The target is a 3-hydroxyacyl-[acyl-carrier-protein] dehydratase from Eubacteriales.

Target sequence: MVPAEDVLTLLPHRAPMLMVDRVLELREDGCTALKNISHSEPCFQGHFPGNPIFPGVLIIEALAQTCALWLNRDGSGMLPIFAGIASASFRRKVQPGDRLTLSARFVSERKGFYTFRTEAAVEGQCACQAELVVCYKDA

Starting nanobody, numbered sequentially along the chain: QVQLVESGGGLVQVGGSLRLSCVVSGSVSDFVSNGWYRQAPGKRREMVADIDSWGTTYYAGSVKGRFTISRDNAKKTSYLQMNNVKPEDTGVYYCRLLGSGPYWGQGTQVTVSS

Predicted starting complex, target first:
Amino acid sequence: MVPAEDVLTLLPHRAPMLMVDRVLELREDGCTALKNISHSEPCFQGHFPGNPIFPGVLIIEALAQTCALWLNRDGSGMLPIFAGIASASFRRKVQPGDRLTLSARFVSERKGFYTFRTEAAVEGQCACQAELVVCYKDA
Amino acid sequence: QVQLVESGGGLVQVGGSLRLSCVVSGSVSDFVSNGWYRQAPGKRREMVADIDSWGTTYYAGSVKGRFTISRDNAKKTSYLQMNNVKPEDTGVYYCRLLGSGPYWGQGTQVTVSS
């Protein structure tokens, strides 16, 4: 899978909720993706005035969307629904100008609930590490 | 700044073994996910092996059972053990940390000969 692939084909999310800018790699066991963090992100108006720090919960949303890229890799069209956060830790602040690299690795599936180990990094240093659960099944 | 130096490449006979090393330097407090990639002449770079911050490994199908990725966190070093090498393993091997940027270094050349 090539980075030039259109994210809008693989994800149902649209602006302003779409967090993934580009798919970097798609593998049998997971994928990597990219989000550029711009000064123009709406969250910086309030988080925090004069001290822009990308909210940890939005890093988690970006990681969940990265899980969804992998789940929808075959074009099945089912909606990936965020089902749980088993663990999350934030190691470094993320700020305007950062290139956030997102990684999701599939761990296990049970009854349509998929567990992923995820990691977000900036310039080779961990910003966030989380174990996420996404529901991905026919309604 | 994080810097990566690959080494250990060289000439190896078909069926032989070779161990590649990737030393990570700079202000790194934790060892993030890292991967080994290779590029043969005229081909796209491909991921060969990866190890995440939990220690979980991934291998491309073409190398599964023959290559082993490992790391020594105290030495800030990633290793790729290449066993039972084949001619198609020939190429330049690169080590990358997750999010280390778009710049690919020089890598280390592996040449498999009969």

All structures and binding outcomes here are computed predictions, not laboratory measurements.

## Mutant 1

What happens when the starting nanobody takes N34D in CDR1 and T56D in CDR2?

The pair is predicted to destabilize the complex severely, leaving no reliable pose. Binder Asn34 had no steady target contact, while Thr56 hydrogen-bonded to target Arg117. Aspartate could suit an arginine partner, so the contacts leave the loss unexplained.

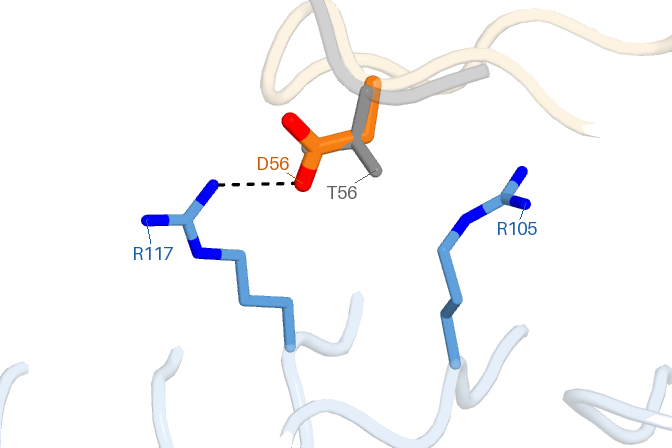
T56D beside target Arg105 and Arg117, with the old side chain gray, the new one orange and target residues blue. In every panel, a dashed line is a polar contact in that particular model; the description keeps to bonds found in a majority of the models.

## Mutant 2

How does T56I fare together with S100Y in CDR3?

Predicted stability is about unchanged, and the starting design remains the current lead. Binder Ile56 trades a hydrogen bond to target Arg117 for packing against it. Tyr100, like the serine it replaces, only grazes the target, so its ring adds little contact.

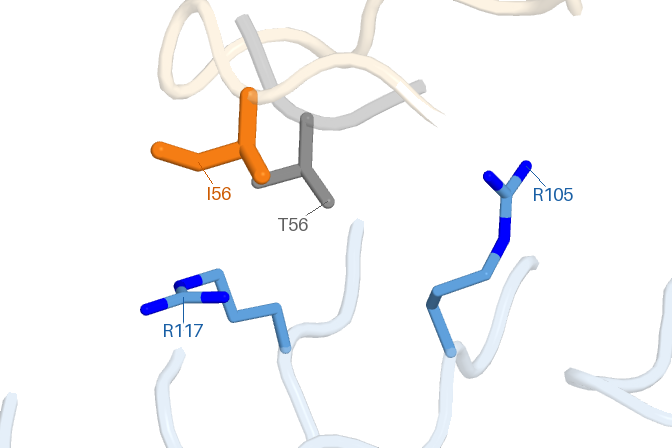
T56I with target Arg105 and Arg117.

## Mutant 3

What follows from S29H and S33Y, both in CDR1?

This mutant is expected to be a far weaker binder, with no dependable pose. Binder Ser29 made no lasting contact, but Ser33 hydrogen-bonded to target Glu119 through both backbone and side chain. Tyrosine may be too long for that arrangement, although the two mutations cannot be separated.

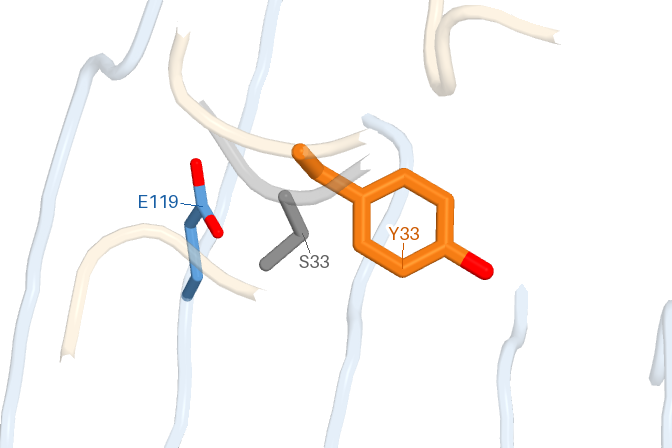
S33Y with target Glu119.

## Mutant 4

What if T56D is combined with D30S in CDR1 and G101E in CDR3?

The trio is predicted to stabilize the complex and becomes the current lead. Binder Asp56 turns the hydrogen bond with target Arg117 into a salt bridge, and Asp52 also pairs with that arginine. Glu101 gains packing against target Leu24, while position 30 still has no steady contact. No single mutation can be credited, but tolerance of Asp56 here casts suspicion on N34D in mutant 1.

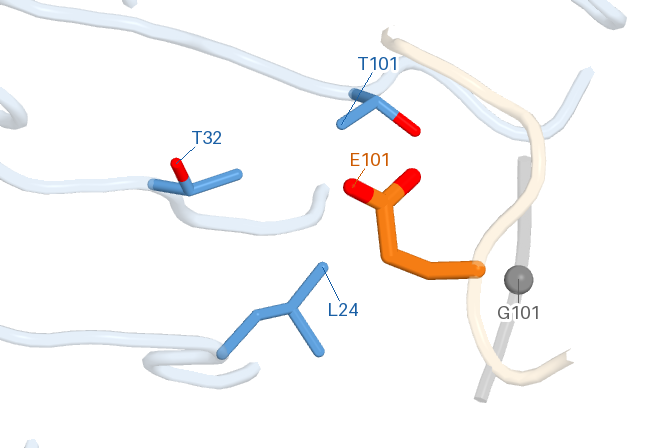
G101E with target Leu24, Thr32 and Thr101, the old binder overlaid on the new pose.

## Mutant 5

How does the current lead respond to D50Q in CDR2 and G99M in CDR3?

A much weaker binder is expected, and its pose is uncertain. Binder Asp50 formed a salt bridge with target Arg105, which neutral glutamine cannot keep. Gly99 lay lightly against target Thr101, Glu123 and Gly124, where methionine may lack room. Either change could be responsible.

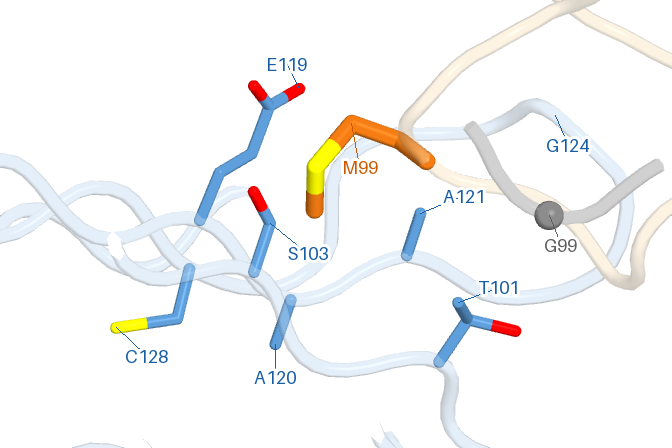
G99M overlaid on the earlier pose, with target residues including Thr101, Ala121 and Gly124.

## Mutant 6

What does S53N do on its own in CDR2?

It is predicted to destabilize the complex greatly, and no trustworthy pose emerges. Binder Ser53 hydrogen-bonded to target Glu119 and Gln129. Asparagine can also form hydrogen bonds, but its larger amide probably fits poorly where a short hydroxyl reached both partners.

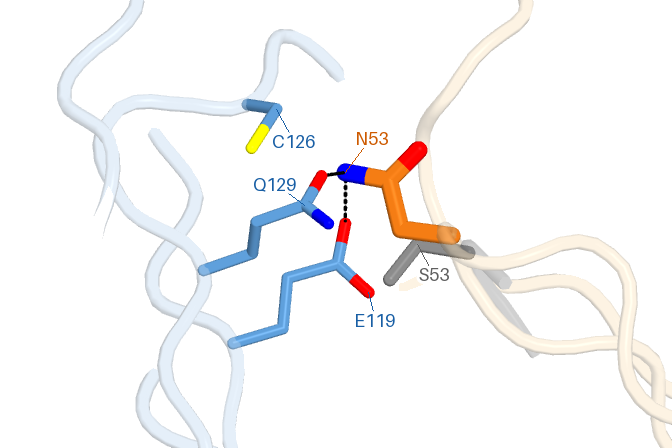
S53N with target Glu119, Cys126 and Gln129.

## Mutant 7

What is the effect of S27P in CDR1 with D52N in CDR2?

The mutant is expected to be a stronger binder, and both mutations enter the current lead. Binder Pro27 makes a backbone hydrogen bond to target Gln125, which serine only brushed. Asn52 gives up the salt bridge to target Arg117, while Asp50 gains one to target Arg27. Proline may steady its loop, or one less negative charge near target Glu119 may help; neither is tested alone.

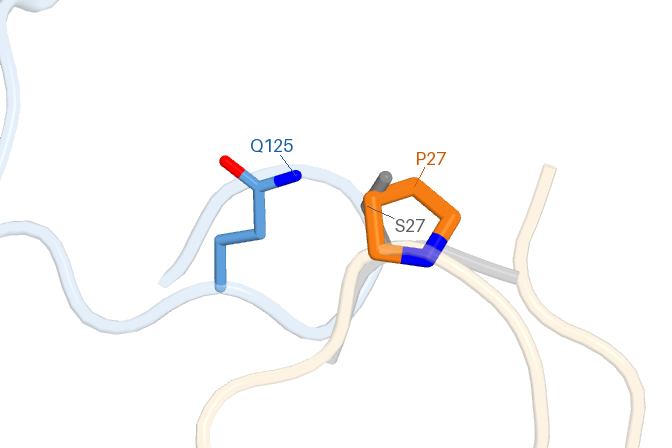
S27P with target Gln125.

## Mutant 8

What comes of V32Y in CDR1 plus W54Q and Y58K in CDR2?

Together they are predicted to destabilize the complex sharply, with no credible pose. Binder Val32 packed against target Gln125 and Cys126, Trp54 covered target Arg117, Thr118, Gln129 and Ala130, and Tyr58 touched target Glu28 and Asp29. Losing two aromatic surfaces while enlarging Val32 plausibly disrupts packing, though each mutation's share is unknown.

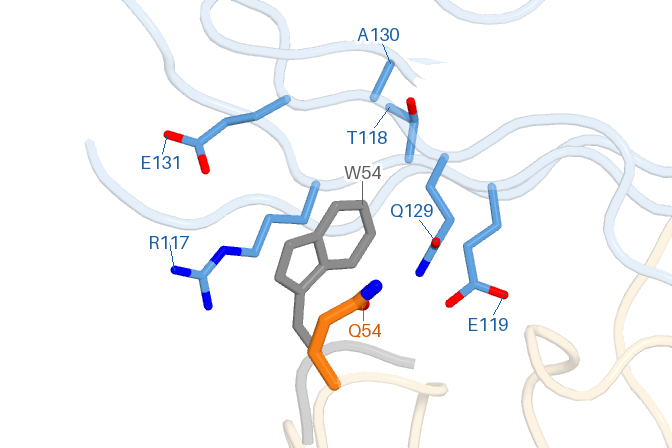
W54Q overlaid on the earlier pose, with target residues including Arg117, Thr118, Gln129 and Ala130.

## Mutant 9

Where do V32P and D50T leave the nanobody?

It is expected to be a far weaker binder, without a reliable pose. Threonine cannot keep binder Asp50's salt bridges to target Arg27 and Arg105. Proline may also bend the backbone where Val32 met target Gln125 and Cys126, so there are two possible causes.

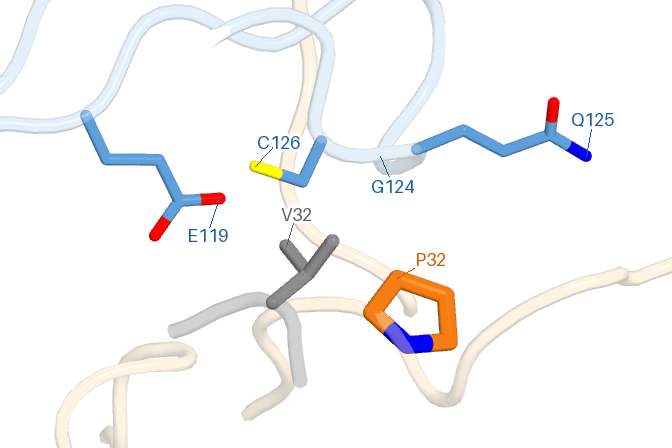
V32P with target Glu119, Gly124, Gln125 and Cys126.

## Mutant 10

How do P27S, S33I and D56S play out together?

They are predicted to destabilize the complex. Binder Ser27 loses the backbone hydrogen bond to target Gln125. Ile33 keeps its backbone bond to target Glu119 but has no hydroxyl for the second one. Ser56 makes a backbone bond to target Arg105 but cannot retain the Arg117 salt bridge. Any of these losses could contribute.

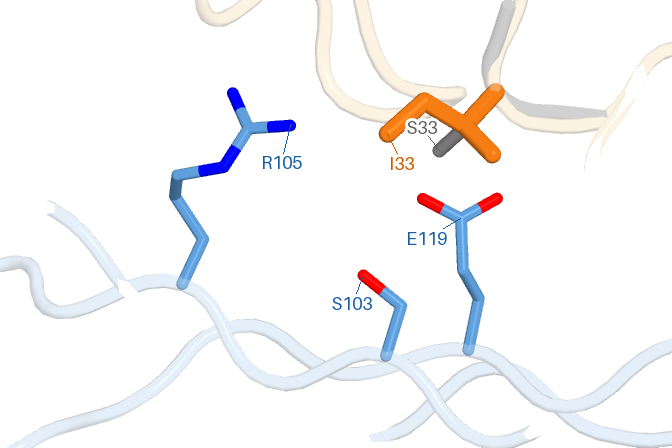
S33I with target Ser103, Arg105 and Glu119.

## Mutant 11

What happens with Y58E and G99F?

Expect a much weaker binder, with no well-defined pose. Binder Tyr58 hydrogen-bonded to target Glu28 and packed against Asp29, acidic neighbors that might repel glutamate. Gly99 made a backbone-to-backbone hydrogen bond with target Glu123, a close approach that phenylalanine could obstruct.

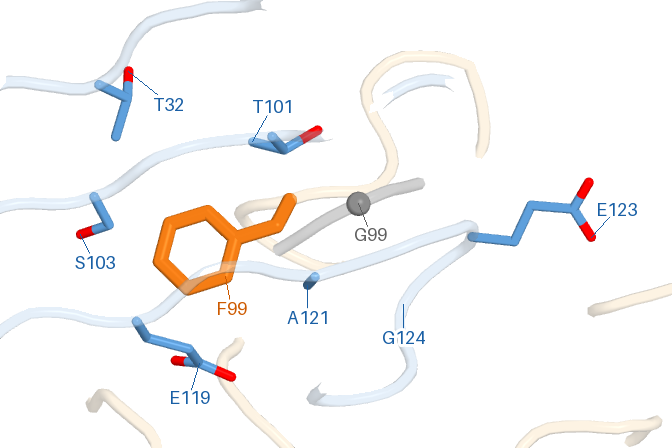
G99F with target residues including Thr101, Ala121, Glu123 and Gly124.

## Mutant 12

What difference does N52Q, a single added methylene, make?

The complex is predicted to be heavily destabilized, and the pose becomes unreliable. Binder Asn52 only skimmed target Arg105, Arg117 and Glu119, so lost contacts hardly explain this. Since aspartate and asparagine both fit, the extra length may cause crowding.

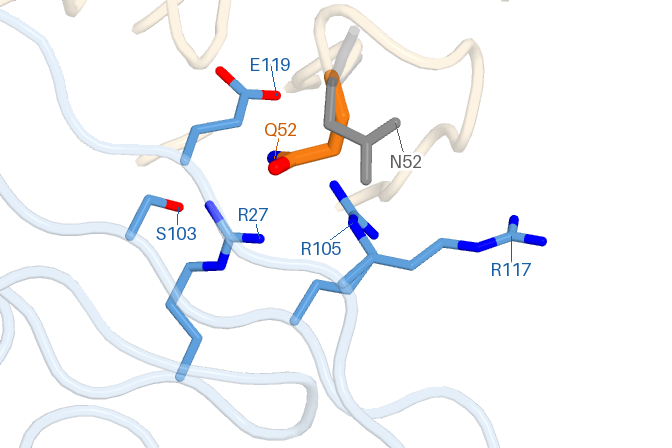
N52Q overlaid on the earlier pose, with target residues including Arg105, Arg117 and Glu119.

## Mutant 13

What if D50G is the only mutation?

The result is expected to be a weaker binder. Binder Gly50 has no steady target contact, whereas aspartate formed salt bridges with target Arg27 and Arg105. Tyr58 also loses its hydrogen bond to target Glu28. This isolated change supports a role for negative charge at position 50, consistent with the glutamine and threonine mutants.

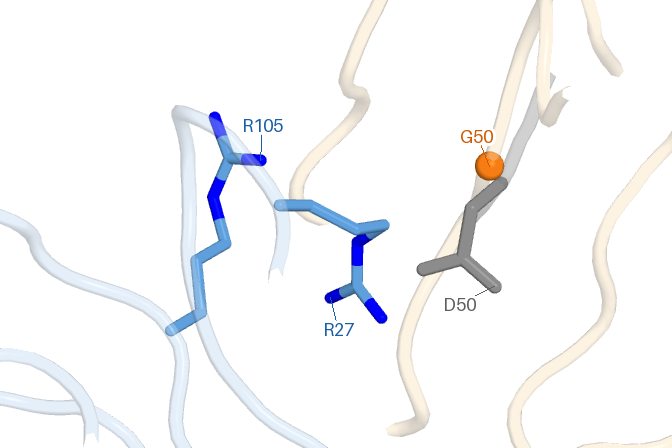
D50G with target Arg27 and Arg105.

## Mutant 14

How does G99T behave by itself?

It is predicted to destabilize the complex markedly. Binder Thr99 makes a backbone hydrogen bond to target Thr101 in place of glycine's bond to Glu123, and both Ser33 and Ser53 lose backbone bonds to target Glu119. Even a modest side chain seems to shift the fit, in keeping with the methionine and phenylalanine mutants.

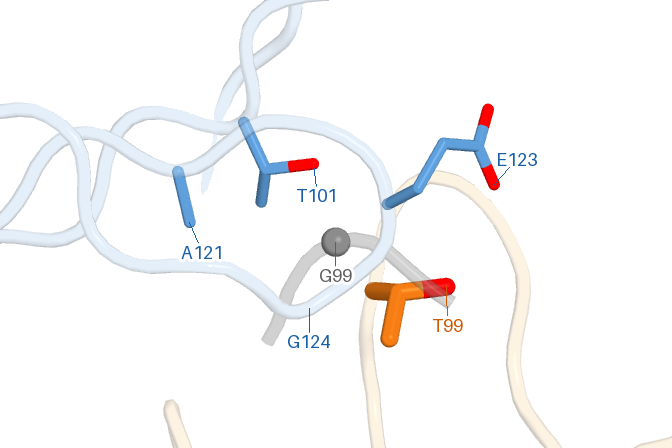
G99T with target Thr101, Ala121, Glu123 and Gly124.

## Mutant 15

What does S29K do in CDR1?

It is expected to be neither a stronger nor a weaker binder, and the current lead stays. Binder Ser29 had a backbone hydrogen bond to target Gly124 and packed against Gln125, while lysine makes no steady contact. Those interactions appear dispensable.

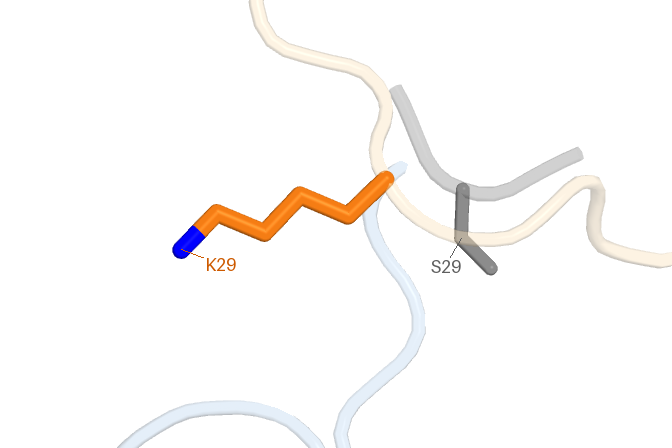
S29K, with the old binder overlaid on the new pose and no target residue close enough to draw.

## Mutant 16

How about N34V, also in CDR1?

This mutation is predicted to stabilize the complex and joins the current lead. Neither side chain steadily touches the target, so the contacts give no direct explanation. Elsewhere, binder Val2 gains packing against target Gln125 and Asp56 a backbone hydrogen bond to target Arg105, while Pro27 loses its bond to Gln125. Valine favors strand conformations and may help support the neighboring loop.

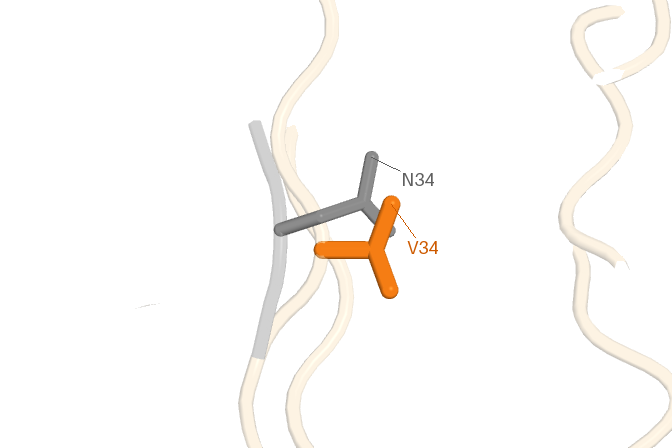
N34V, with no target residue close enough to draw.

## Mutant 17

What results from Y58N together with L97M in CDR3?

A far weaker binder is expected. Binder Tyr58 packed against target Arg27 and Asp29, but asparagine reaches only Asp29, and Asp56 loses its backbone bond to target Arg105. Met97 touches target Gly124 just as leucine did. The missing aromatic ring is the likelier cause, though it is not isolated.

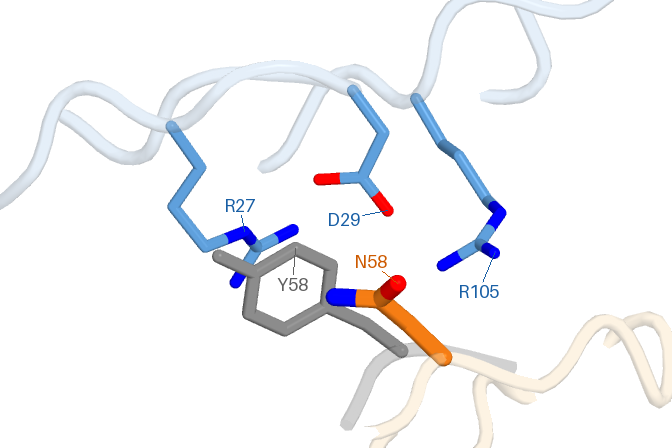
Y58N with target Arg27, Asp29 and Arg105.

## Mutant 18

What happens when D56T restores the original threonine?

The reversion is predicted to destabilize the complex. Binder Thr56 keeps the packing and backbone hydrogen bond with target Arg105 but loses the salt bridge to Arg117. This single change shows that the predictions prefer aspartate here, probably for its charge.

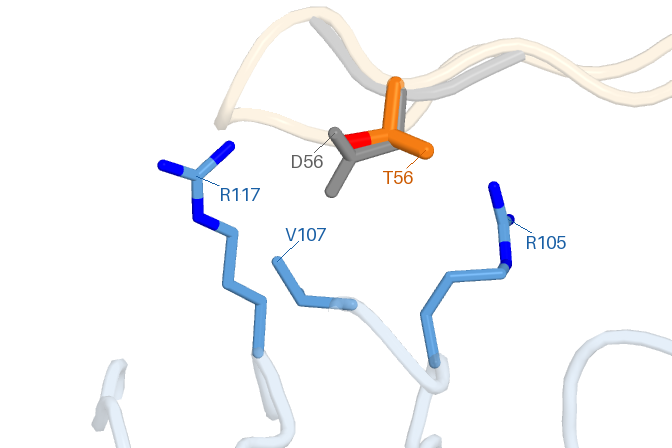
D56T with target Arg105, Val107 and Arg117.

## What the predictions favor

The best design overall is mutant 16, carrying S27P, D30S, N34V, D52N, T56D and G101E. It has a confidently modelled interface and is expected to be a much stronger binder than the starting nanobody.

Final sequence: QVQLVESGGGLVQVGGSLRLSCVVSGPVSSFVSVGWYRQAPGKRREMVADINSWGDTYYAGSVKGRFTISRDNAKKTSYLQMNNVKPEDTGVYYCRLLGSEPYWGQGTQVTVSS

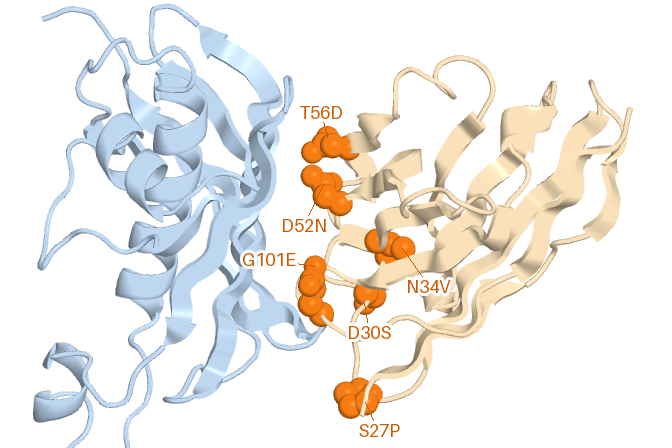
The final complex, with the target pale blue, the binder pale orange and side chains that differ from the start shown as orange spheres.

The predictions favor acidic side chains facing the target's arginines: binder Asp50 for Arg27 and Arg105, and Asp56 for Arg117. They also favor small hydroxyls, with binder Ser33 and Ser53 bonding to target Glu119, and Ser53 reaching Gln129 too.

Packing comes from binder Trp54 against target Arg117, Ala130 and Glu131, Tyr58 against target Arg27 and Asp29, and Val32 against target Cys126. These three are changed only alongside other mutations, so the case for keeping them is less direct. Binder Leu98, never varied, rests on target Thr101, Ser103, Glu119 and Ala121.

Glycine is favored at binder position 99, where the backbone bonds to target Glu123 and Gly124, as are a short side chain at 52 and valine at the noncontacting position 34. The predictions argue against removing the charge at 50 or 56, lengthening the side chain at 52 or 53, or adding one at 99.